# Mutations in an antibody Fv against a Roseburia protein

The target, a large polyvalent protein-associated domain-containing protein from Roseburia: MSNNFIDEVCDNMHGIEYKYDLLARMDQDCKYYLQHPHEKHLWAGNVEEHIEDMKKIYNSFPDEGKPEWLSMEEIETYEKEMKALTKKLTPEKENKTAVKKKLEQKGPKI

The starting Fv: VH: EVQLQQSGAELVRPGALVKLSCKASGFTITDQVIHWVKQRPEQGLEWIGWIDADPDVAIYDPRFRGKASITADTSSNTAYLQLSSLTSEDAAVYYCATGDDTDPFALAYWGQGTTLTVSA VL: DIQMTQSPSSLFASLGGKVTITCKASQDINDDVAWFQHKPGKGPRLLIHYADDLQPGIPSRFSGSGSGRDYSFSISNLEPEDIATYYCLQGFAYYTFGGGTKLEIK

Here is the predicted structure of the unmutated complex.
Amino acid sequence: MSNNFIDEVCDNMHGIEYKYDLLARMDQDCKYYLQHPHEKHLWAGNVEEHIEDMKKIYNSFPDEGKPEWLSMEEIETYEKEMKALTKKLTPEKENKTAVKKKLEQKGPKI
Amino acid sequence: EVQLQQSGAELVRPGALVKLSCKASGFTITDQVIHWVKQRPEQGLEWIGWIDADPDVAIYDPRFRGKASITADTSSNTAYLQLSSLTSEDAAVYYCATGDDTDPFALAYWGQGTTLTVSA
Amino acid sequence: DIQMTQSPSSLFASLGGKVTITCKASQDINDDVAWFQHKPGKGPRLLIHYADDLQPGIPSRFSGSGSGRDYSFSISNLEPEDIATYYCLQGFAYYTFGGGTKLEIK
Repeated sequence: MSNNFIDEVCDNMHGIEYKYDLLARMDQDCKYYLQHPHEKHLWAGNVEEHIEDMKKIYNSFPDEGKPEWLSMEEIETYEKEMKALTKKLTPEKENKTAVKKKLEQKGPKI
Repeated sequence: EVQLQQSGAELVRPGALVKLSCKASGFTITDQVIHWVKQRPEQGLEWIGWIDADPDVAIYDPRFRGKASITADTSSNTAYLQLSSLTSEDAAVYYCATGDDTDPFALAYWGQGTTLTVSA
Repeated sequence: DIQMTQSPSSLFASLGGKVTITCKASQDINDDVAWFQHKPGKGPRLLIHYADDLQPGIPSRFSGSGSGRDYSFSISNLEPEDIATYYCLQGFAYYTFGGGTKLEIK
């Protein structure tokens, strides 16, 4: 079944400002996922639903209302790259425990 | 180490404008969001908003729209909170906070707080 | 706007005892709940993230649980250092702190 909350967002039931705000959150989630691929912290909880929800929200804006800072091309790029990382993490036994990767390296200082 | 260093205490007049700063070290502010949080003894903690310095988007709790303006300067790795039309209700301690390496939206690391006093 | 109803607003407890604090959200928030300890003169300290994930360096006597709208936070084997105000926070839709719980220890 579809996500009732996302339908409410797309129908502006939480206000137009929230629609922009959620999309901005989800955009930053994608940028972070590409550096630290852990699905738990994606707003939607997994790559497939996250991208599907982003597209749904993005497409719910009229053309003149679409955010200047995000394009469908960028969302499609996220989809391709994030799905490729998901395949690397799960199909081989290399990522047997794919719960958290926060300590794989000392990126930003902890 | 991740650290957030906030500007010093401010004493301002009603109706004035103030700009508080939050300098980040140990990470680049384009990699994580910076949150701002207001603390008054009787009100507890209130989330004001956060900023994503790339693509330079600030998000606010509806109660702070028109009161607060959050900006970032990537060259100095610093976020700012501007408060306008100050009243006694704005007197508070203001904190900035940021995420960690597992969740950029968490409030894992906090600044020391900046006390704002509004004299009447 | 998501409301977070935190209970109780204050607690008295004995050293070595256990306390439980609850937060109820006005809608499902998909476990996006954090718990903070706040002492005067310092910034809040994140204890628990995503309902039950204990932050690094936080003693195991702190714990969290819950799902949907109903979340709980517990401290066992209470120590004098645990005197503080505790807050829940939802991050599912914007961010909303609970009203806080002031813990006093005898």

The site is mostly helical, mixing charged residues (Asp21, Arg25, Lys40) with ring-bearing ones (Tyr18, Tyr32, His41, Trp43). Binder residues are marked HC (heavy chain) or LC (light chain), and unmarked residues are the target's. Numbering is sequential along each chain. All structures and binding outcomes are computed, not measured.

## HC D54E, HC F105L, LC Y94F and LC Y95R

These four mutations make binding much less likely, by the model. In the starting design, HC Phe105 rests on Arg25 and Gln28, while LC Tyr94 lies against Tyr18 and hydrogen-bonds to Asp21. HC Asp54 and LC Tyr95 only graze the target. Losing a ring and a hydroxyl may matter, but the candidate has no reliable pose and no mutation is isolated.

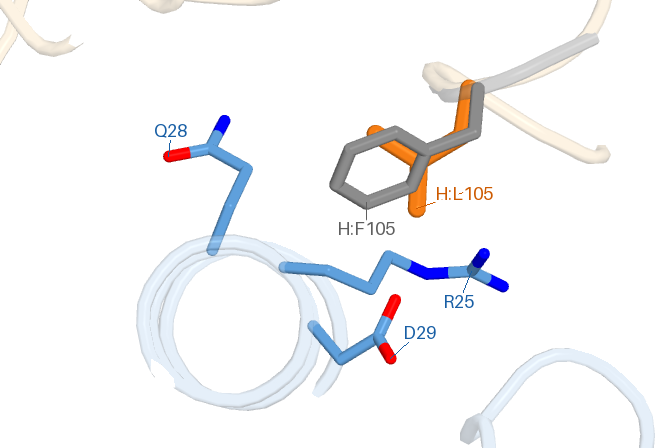
HC F105L overlaid on the earlier pose near Arg25, Gln28 and Asp29, with the old side chain gray, the new orange and target residues blue. The close-ups each come from a single predicted structure, whose polar contacts are dashed; some don't hold up in repeat predictions, and the text doesn't count them.

## HC D103E

With HC D103E, the model finds the Fv less likely to bind. HC Asp103, in CDR-H3, sits against His41. Glutamate keeps the charge, so its extra length may be the difficulty, although its placement is uncertain.

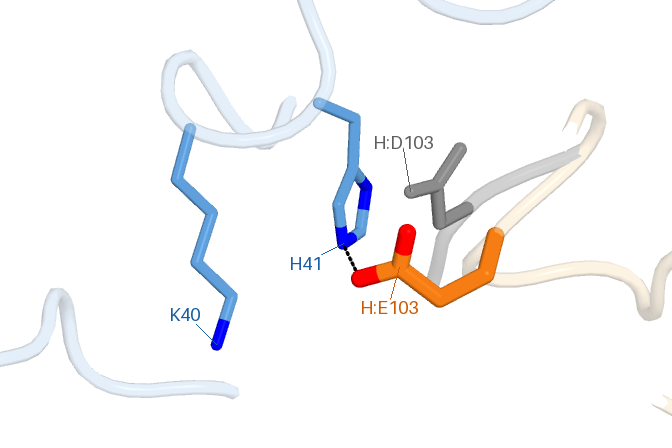
HC D103E beside Lys40 and His41.

## LC Y50H

The LC Y50H candidate is predicted to be far less likely to bind. LC Tyr50, in CDR-L2, contacts Lys40 and hydrogen-bonds to His41. The shorter histidine may not reproduce this arrangement here, but no dependable pose confirms that.

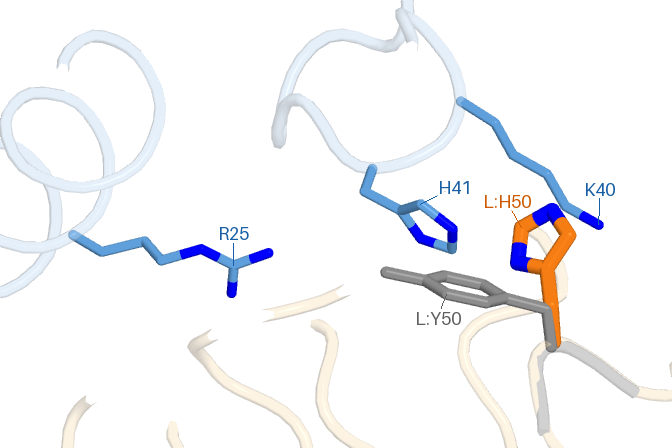
LC Y50H overlaid on the earlier pose near Arg25, Lys40 and His41.

## HC D31V, HC D52P, LC F92Y and LC Y95W

Together, these mutations leave modelled binding much less likely. LC Phe92 originally nestles against Phe5 and Trp43, while the other three positions make marginal contact. A hydroxyl in that aromatic cluster or a proline in CDR-H2 could be disruptive, but the candidate cannot be placed reliably.

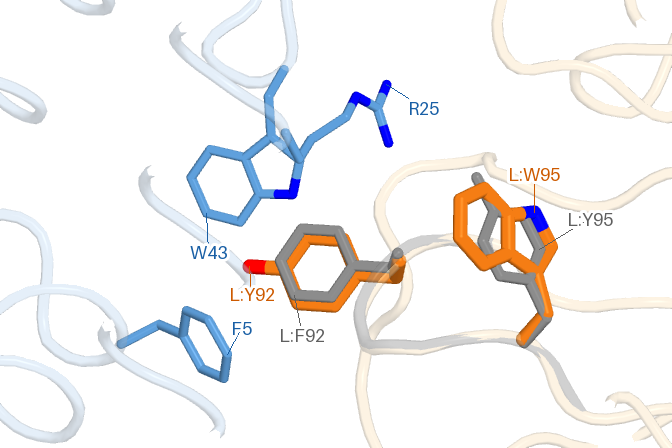
LC F92Y and LC Y95W overlaid on the earlier pose near Phe5, Arg25 and Trp43.

## LC D32F

LC D32F is more likely to bind, by the model, and becomes the incumbent, the best design so far. LC Asp32, in CDR-L1, has no steady partner, whereas phenylalanine settles against Trp43 and the pose shifts. Covering the indole with a nonpolar ring plausibly explains the gain.

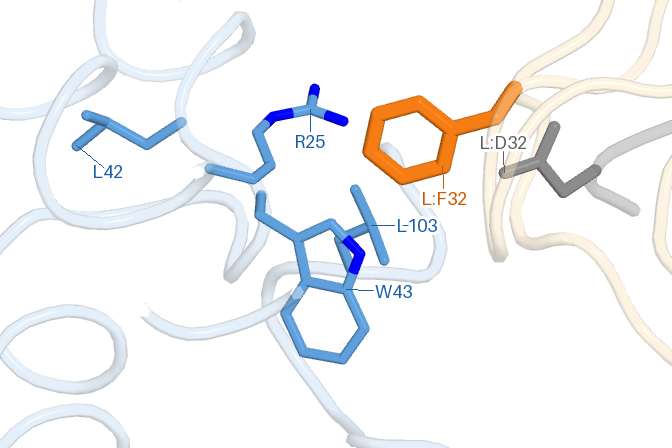
LC D32F among Arg25, Leu42 and Trp43.

## HC P55G and LC Y94D

The model rates this pair far less likely to bind than the incumbent. HC Pro55 leans on Trp69, and LC Tyr94 on Tyr18 and Asp21. Glycine removes packing surface, and aspartate would put a negative charge near Asp21. Either could hurt, and no trustworthy pose separates them.

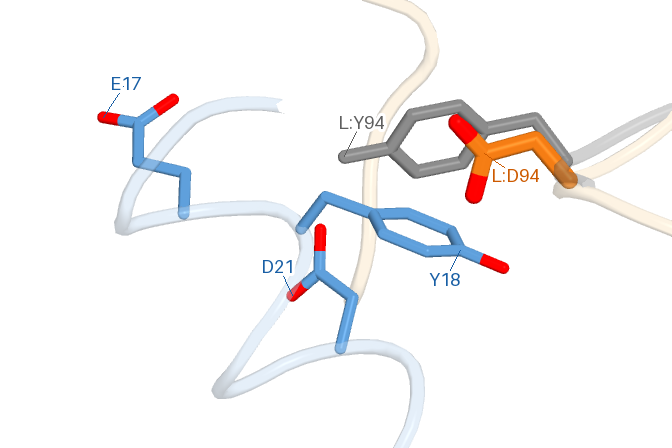
LC Y94D overlaid on the earlier pose near Glu17, Tyr18 and Asp21.

## LC Y94R

LC Y94R makes predicted binding much less likely. Arginine in CDR-L3 forms a salt bridge with Asp21 but gives up the tyrosine's packing against Tyr18. The pose shifts, HC Trp50 leaves Arg25, and HC Arg65 loses its own bridge to Asp21. The new charge pair apparently costs more than it supplies.

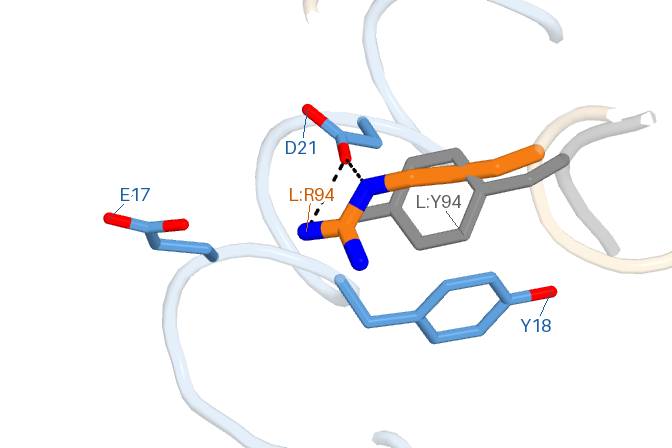
LC Y94R beside Glu17, Tyr18 and Asp21.

## LC F32Y

By the model, LC F32Y is far less likely to bind. Tyrosine still lies against Trp43 and adds a hydrogen bond to its backbone. Elsewhere, HC Asp52 gains contact with Gln28 and HC Trp50 loses Ala24. These changes do not readily explain so large a drop, though burying the hydroxyl may carry a cost.

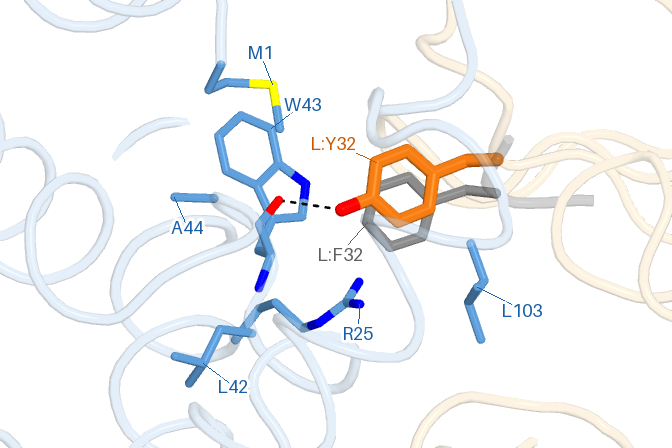
LC F32Y near Met1, Leu42 and Trp43.

## HC V57P and HC F105P

Introducing both prolines makes binding much less likely in the model. In the incumbent, HC Val57 meets Trp69, and HC Phe105 spans Arg25, Gln28 and Asp29. Proline restricts the backbone and removes its amide hydrogen, so either loop might distort. The resulting pose is uncertain.

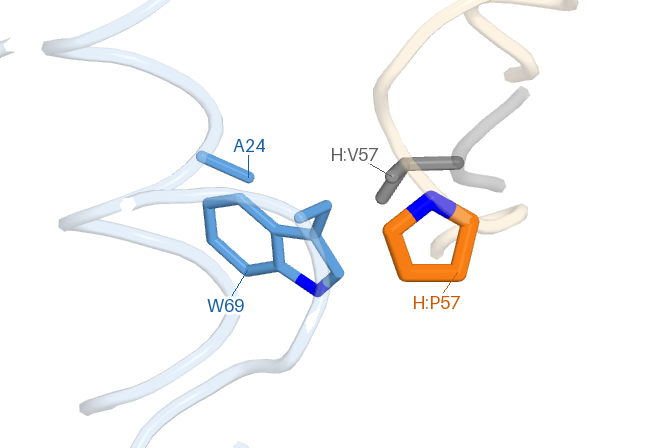
HC V57P beside Ala24 and Trp69.

## LC Y50L

LC Y50L is predicted to be more likely to bind and is carried forward. In the incumbent's shifted pose, LC Tyr50 only brushes Lys40. Leucine fits against both Lys40 and His41, suggesting that a compact side chain now suits this space.

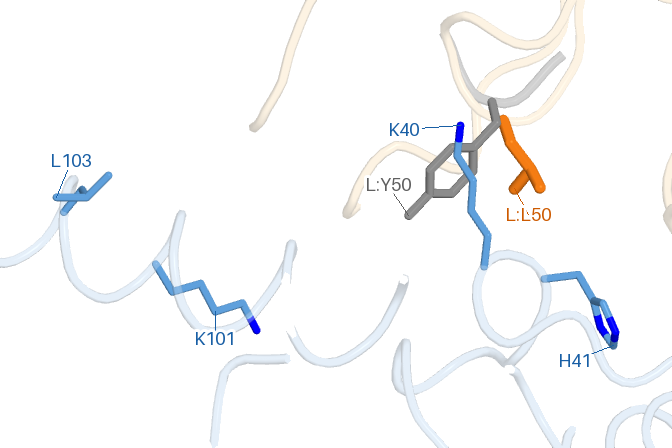
LC Y50L near Lys40, His41, Lys101 and Leu103.

## LC L50M

LC L50M leaves the Fv less likely to bind, by the model. The leucine's packing against Lys40 and His41 dwindles to glancing contact. Methionine is also hydrophobic, so shape or flexibility probably makes the difference.

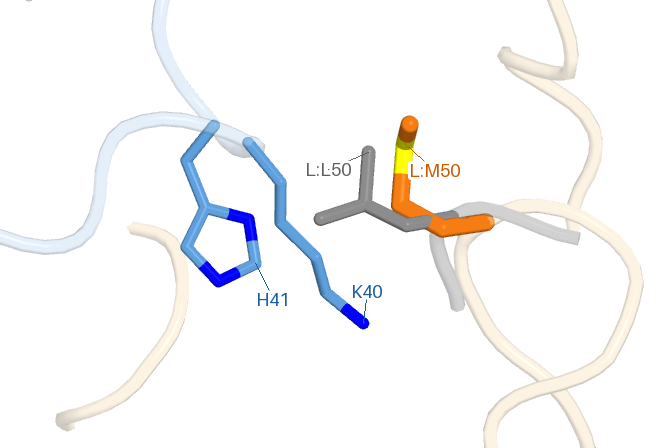
LC L50M beside Lys40 and His41.

## HC V57K and HC D103N

The model judges this pair more likely to bind, and both mutations join the incumbent. HC Lys57 keeps the valine's contact with Trp69, reaches Ala24 and forms a salt bridge with Asp21. HC Asn103 preserves the aspartate's packing against His41 and backbone hydrogen bond to Tyr32, while HC Phe105 loses Arg25. The new contacts are the lysine's, but neither mutation is tested alone.

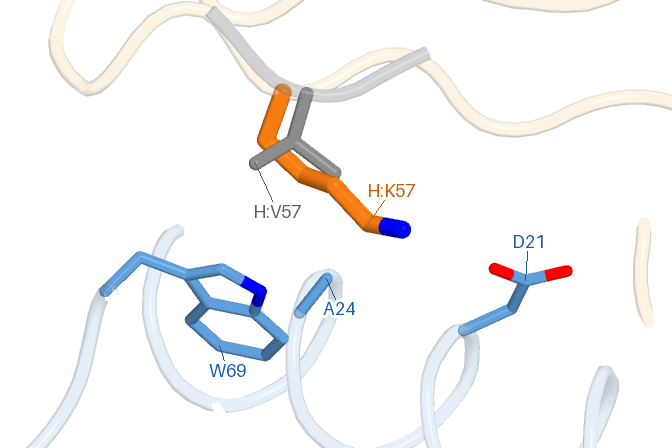
HC V57K among Asp21, Ala24 and Trp69.

## HC D54E

HC D54E is about as likely to bind as the incumbent, by the model, and is not retained. Both acids hydrogen-bond to Lys31 through their backbone, which may explain why length matters little.

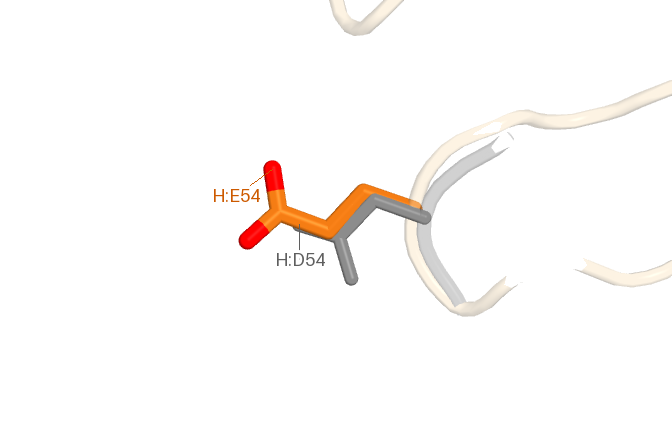
Close-up of HC D54E, with no target residue near enough to draw.

## HC P55K, HC D101L, HC P104S and LC L50H

With these four mutations, predicted binding is more likely, and all are kept. HC Lys55 retains the proline's contact with Trp69, hydrogen-bonds to that residue's backbone and forms salt bridges with Asp27 and Glu74. Nearby, HC Asp54 trades its backbone bond to Lys31 for a salt bridge.

HC Leu101 gives up backbone hydrogen bonds to Tyr32 and His36, keeping only faint contact. HC Thr102 and HC Asn103 also lose backbone bonds to Tyr32, but HC Val33 gains one and HC Thr102 meets His36. HC Ser104 stays against Tyr32, and LC His50 against Lys40 and His41.

The new charge pairs may outweigh the losses, although no single mutation can be credited. LC His50 is unfavorable in the starting design, so either its setting matters or the other mutations compensate.

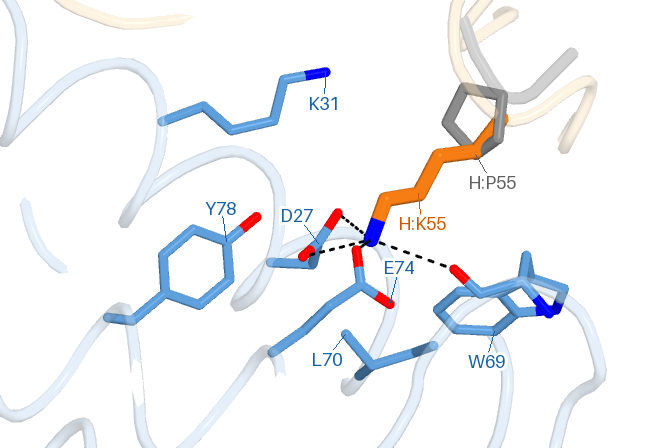
HC P55K near Asp27, Lys31, Trp69 and Glu74.

## HC N103F

HC N103F leaves the modelled likelihood of binding essentially unchanged, so the incumbent stands. Phenylalanine keeps the packing against His41 but loses the asparagine's hydrogen bond. LC His50 exchanges its His41 contact for a hydrogen bond to the Lys40 backbone, and these changes may offset one another.

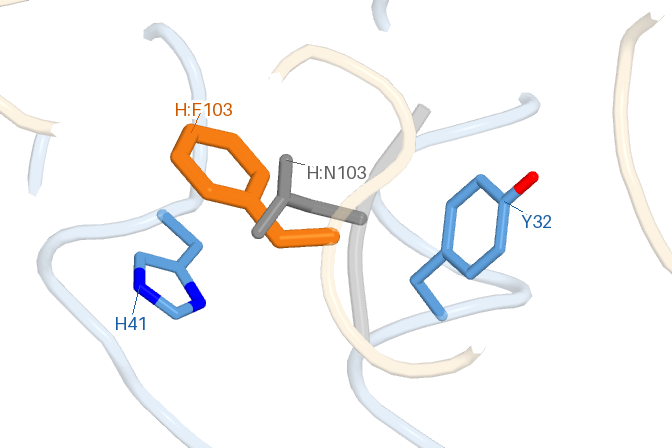
HC N103F beside Tyr32 and His41.

## The resulting design

The best design carries HC P55K, V57K, D101L, D103N and P104S, with LC D32F and Y50H. By the model, it is far more likely to bind than the start, and its interface is confidently predicted.

Its sequence: VH: EVQLQQSGAELVRPGALVKLSCKASGFTITDQVIHWVKQRPEQGLEWIGWIDADKDKAIYDPRFRGKASITADTSSNTAYLQLSSLTSEDAAVYYCATGDLTNSFALAYWGQGTTLTVSA VL: DIQMTQSPSSLFASLGGKVTITCKASQDINDFVAWFQHKPGKGPRLLIHHADDLQPGIPSRFSGSGSGRDYSFSISNLEPEDIATYYCLQGFAYYTFGGGTKLEIK

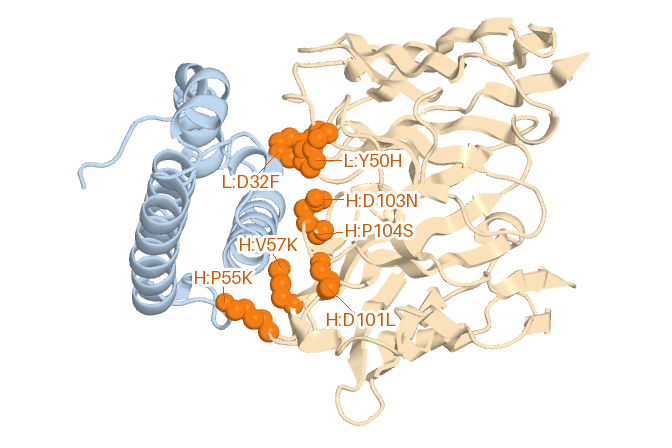
The final complex, with the target pale blue, the binder pale orange and side chains differing from the start as orange spheres.

## What the predictions favor

On the light chain, the predictions favor aromatic packing: LC Phe32 and LC Phe92 around Trp43, and LC Tyr94 against Tyr18 with a hydrogen bond to Asp21. Beside Lys40 and His41, LC position 50 prefers leucine to tyrosine or methionine once LC Phe32 is present. Histidine there is supported only in combination.

On the heavy chain, favored designs place HC Lys55 and HC Lys57 against Trp69, with their charges reaching Asp27, Glu74 and Asp21, though neither is tested alone. HC Trp50 covers Ala24, Arg25 and Gln28, and HC Arg65 also pairs with Asp21. HC position 54 accepts either acid, and HC position 103 accepts asparagine or phenylalanine.

The model disfavors LC Tyr32, LC Arg94 and, in the starting design, HC Glu103. Combinations that introduce heavy-chain prolines or replace HC Phe105 also fare poorly. An added hydrogen bond or salt bridge does not by itself improve predicted binding, so it should be weighed against the packing lost elsewhere.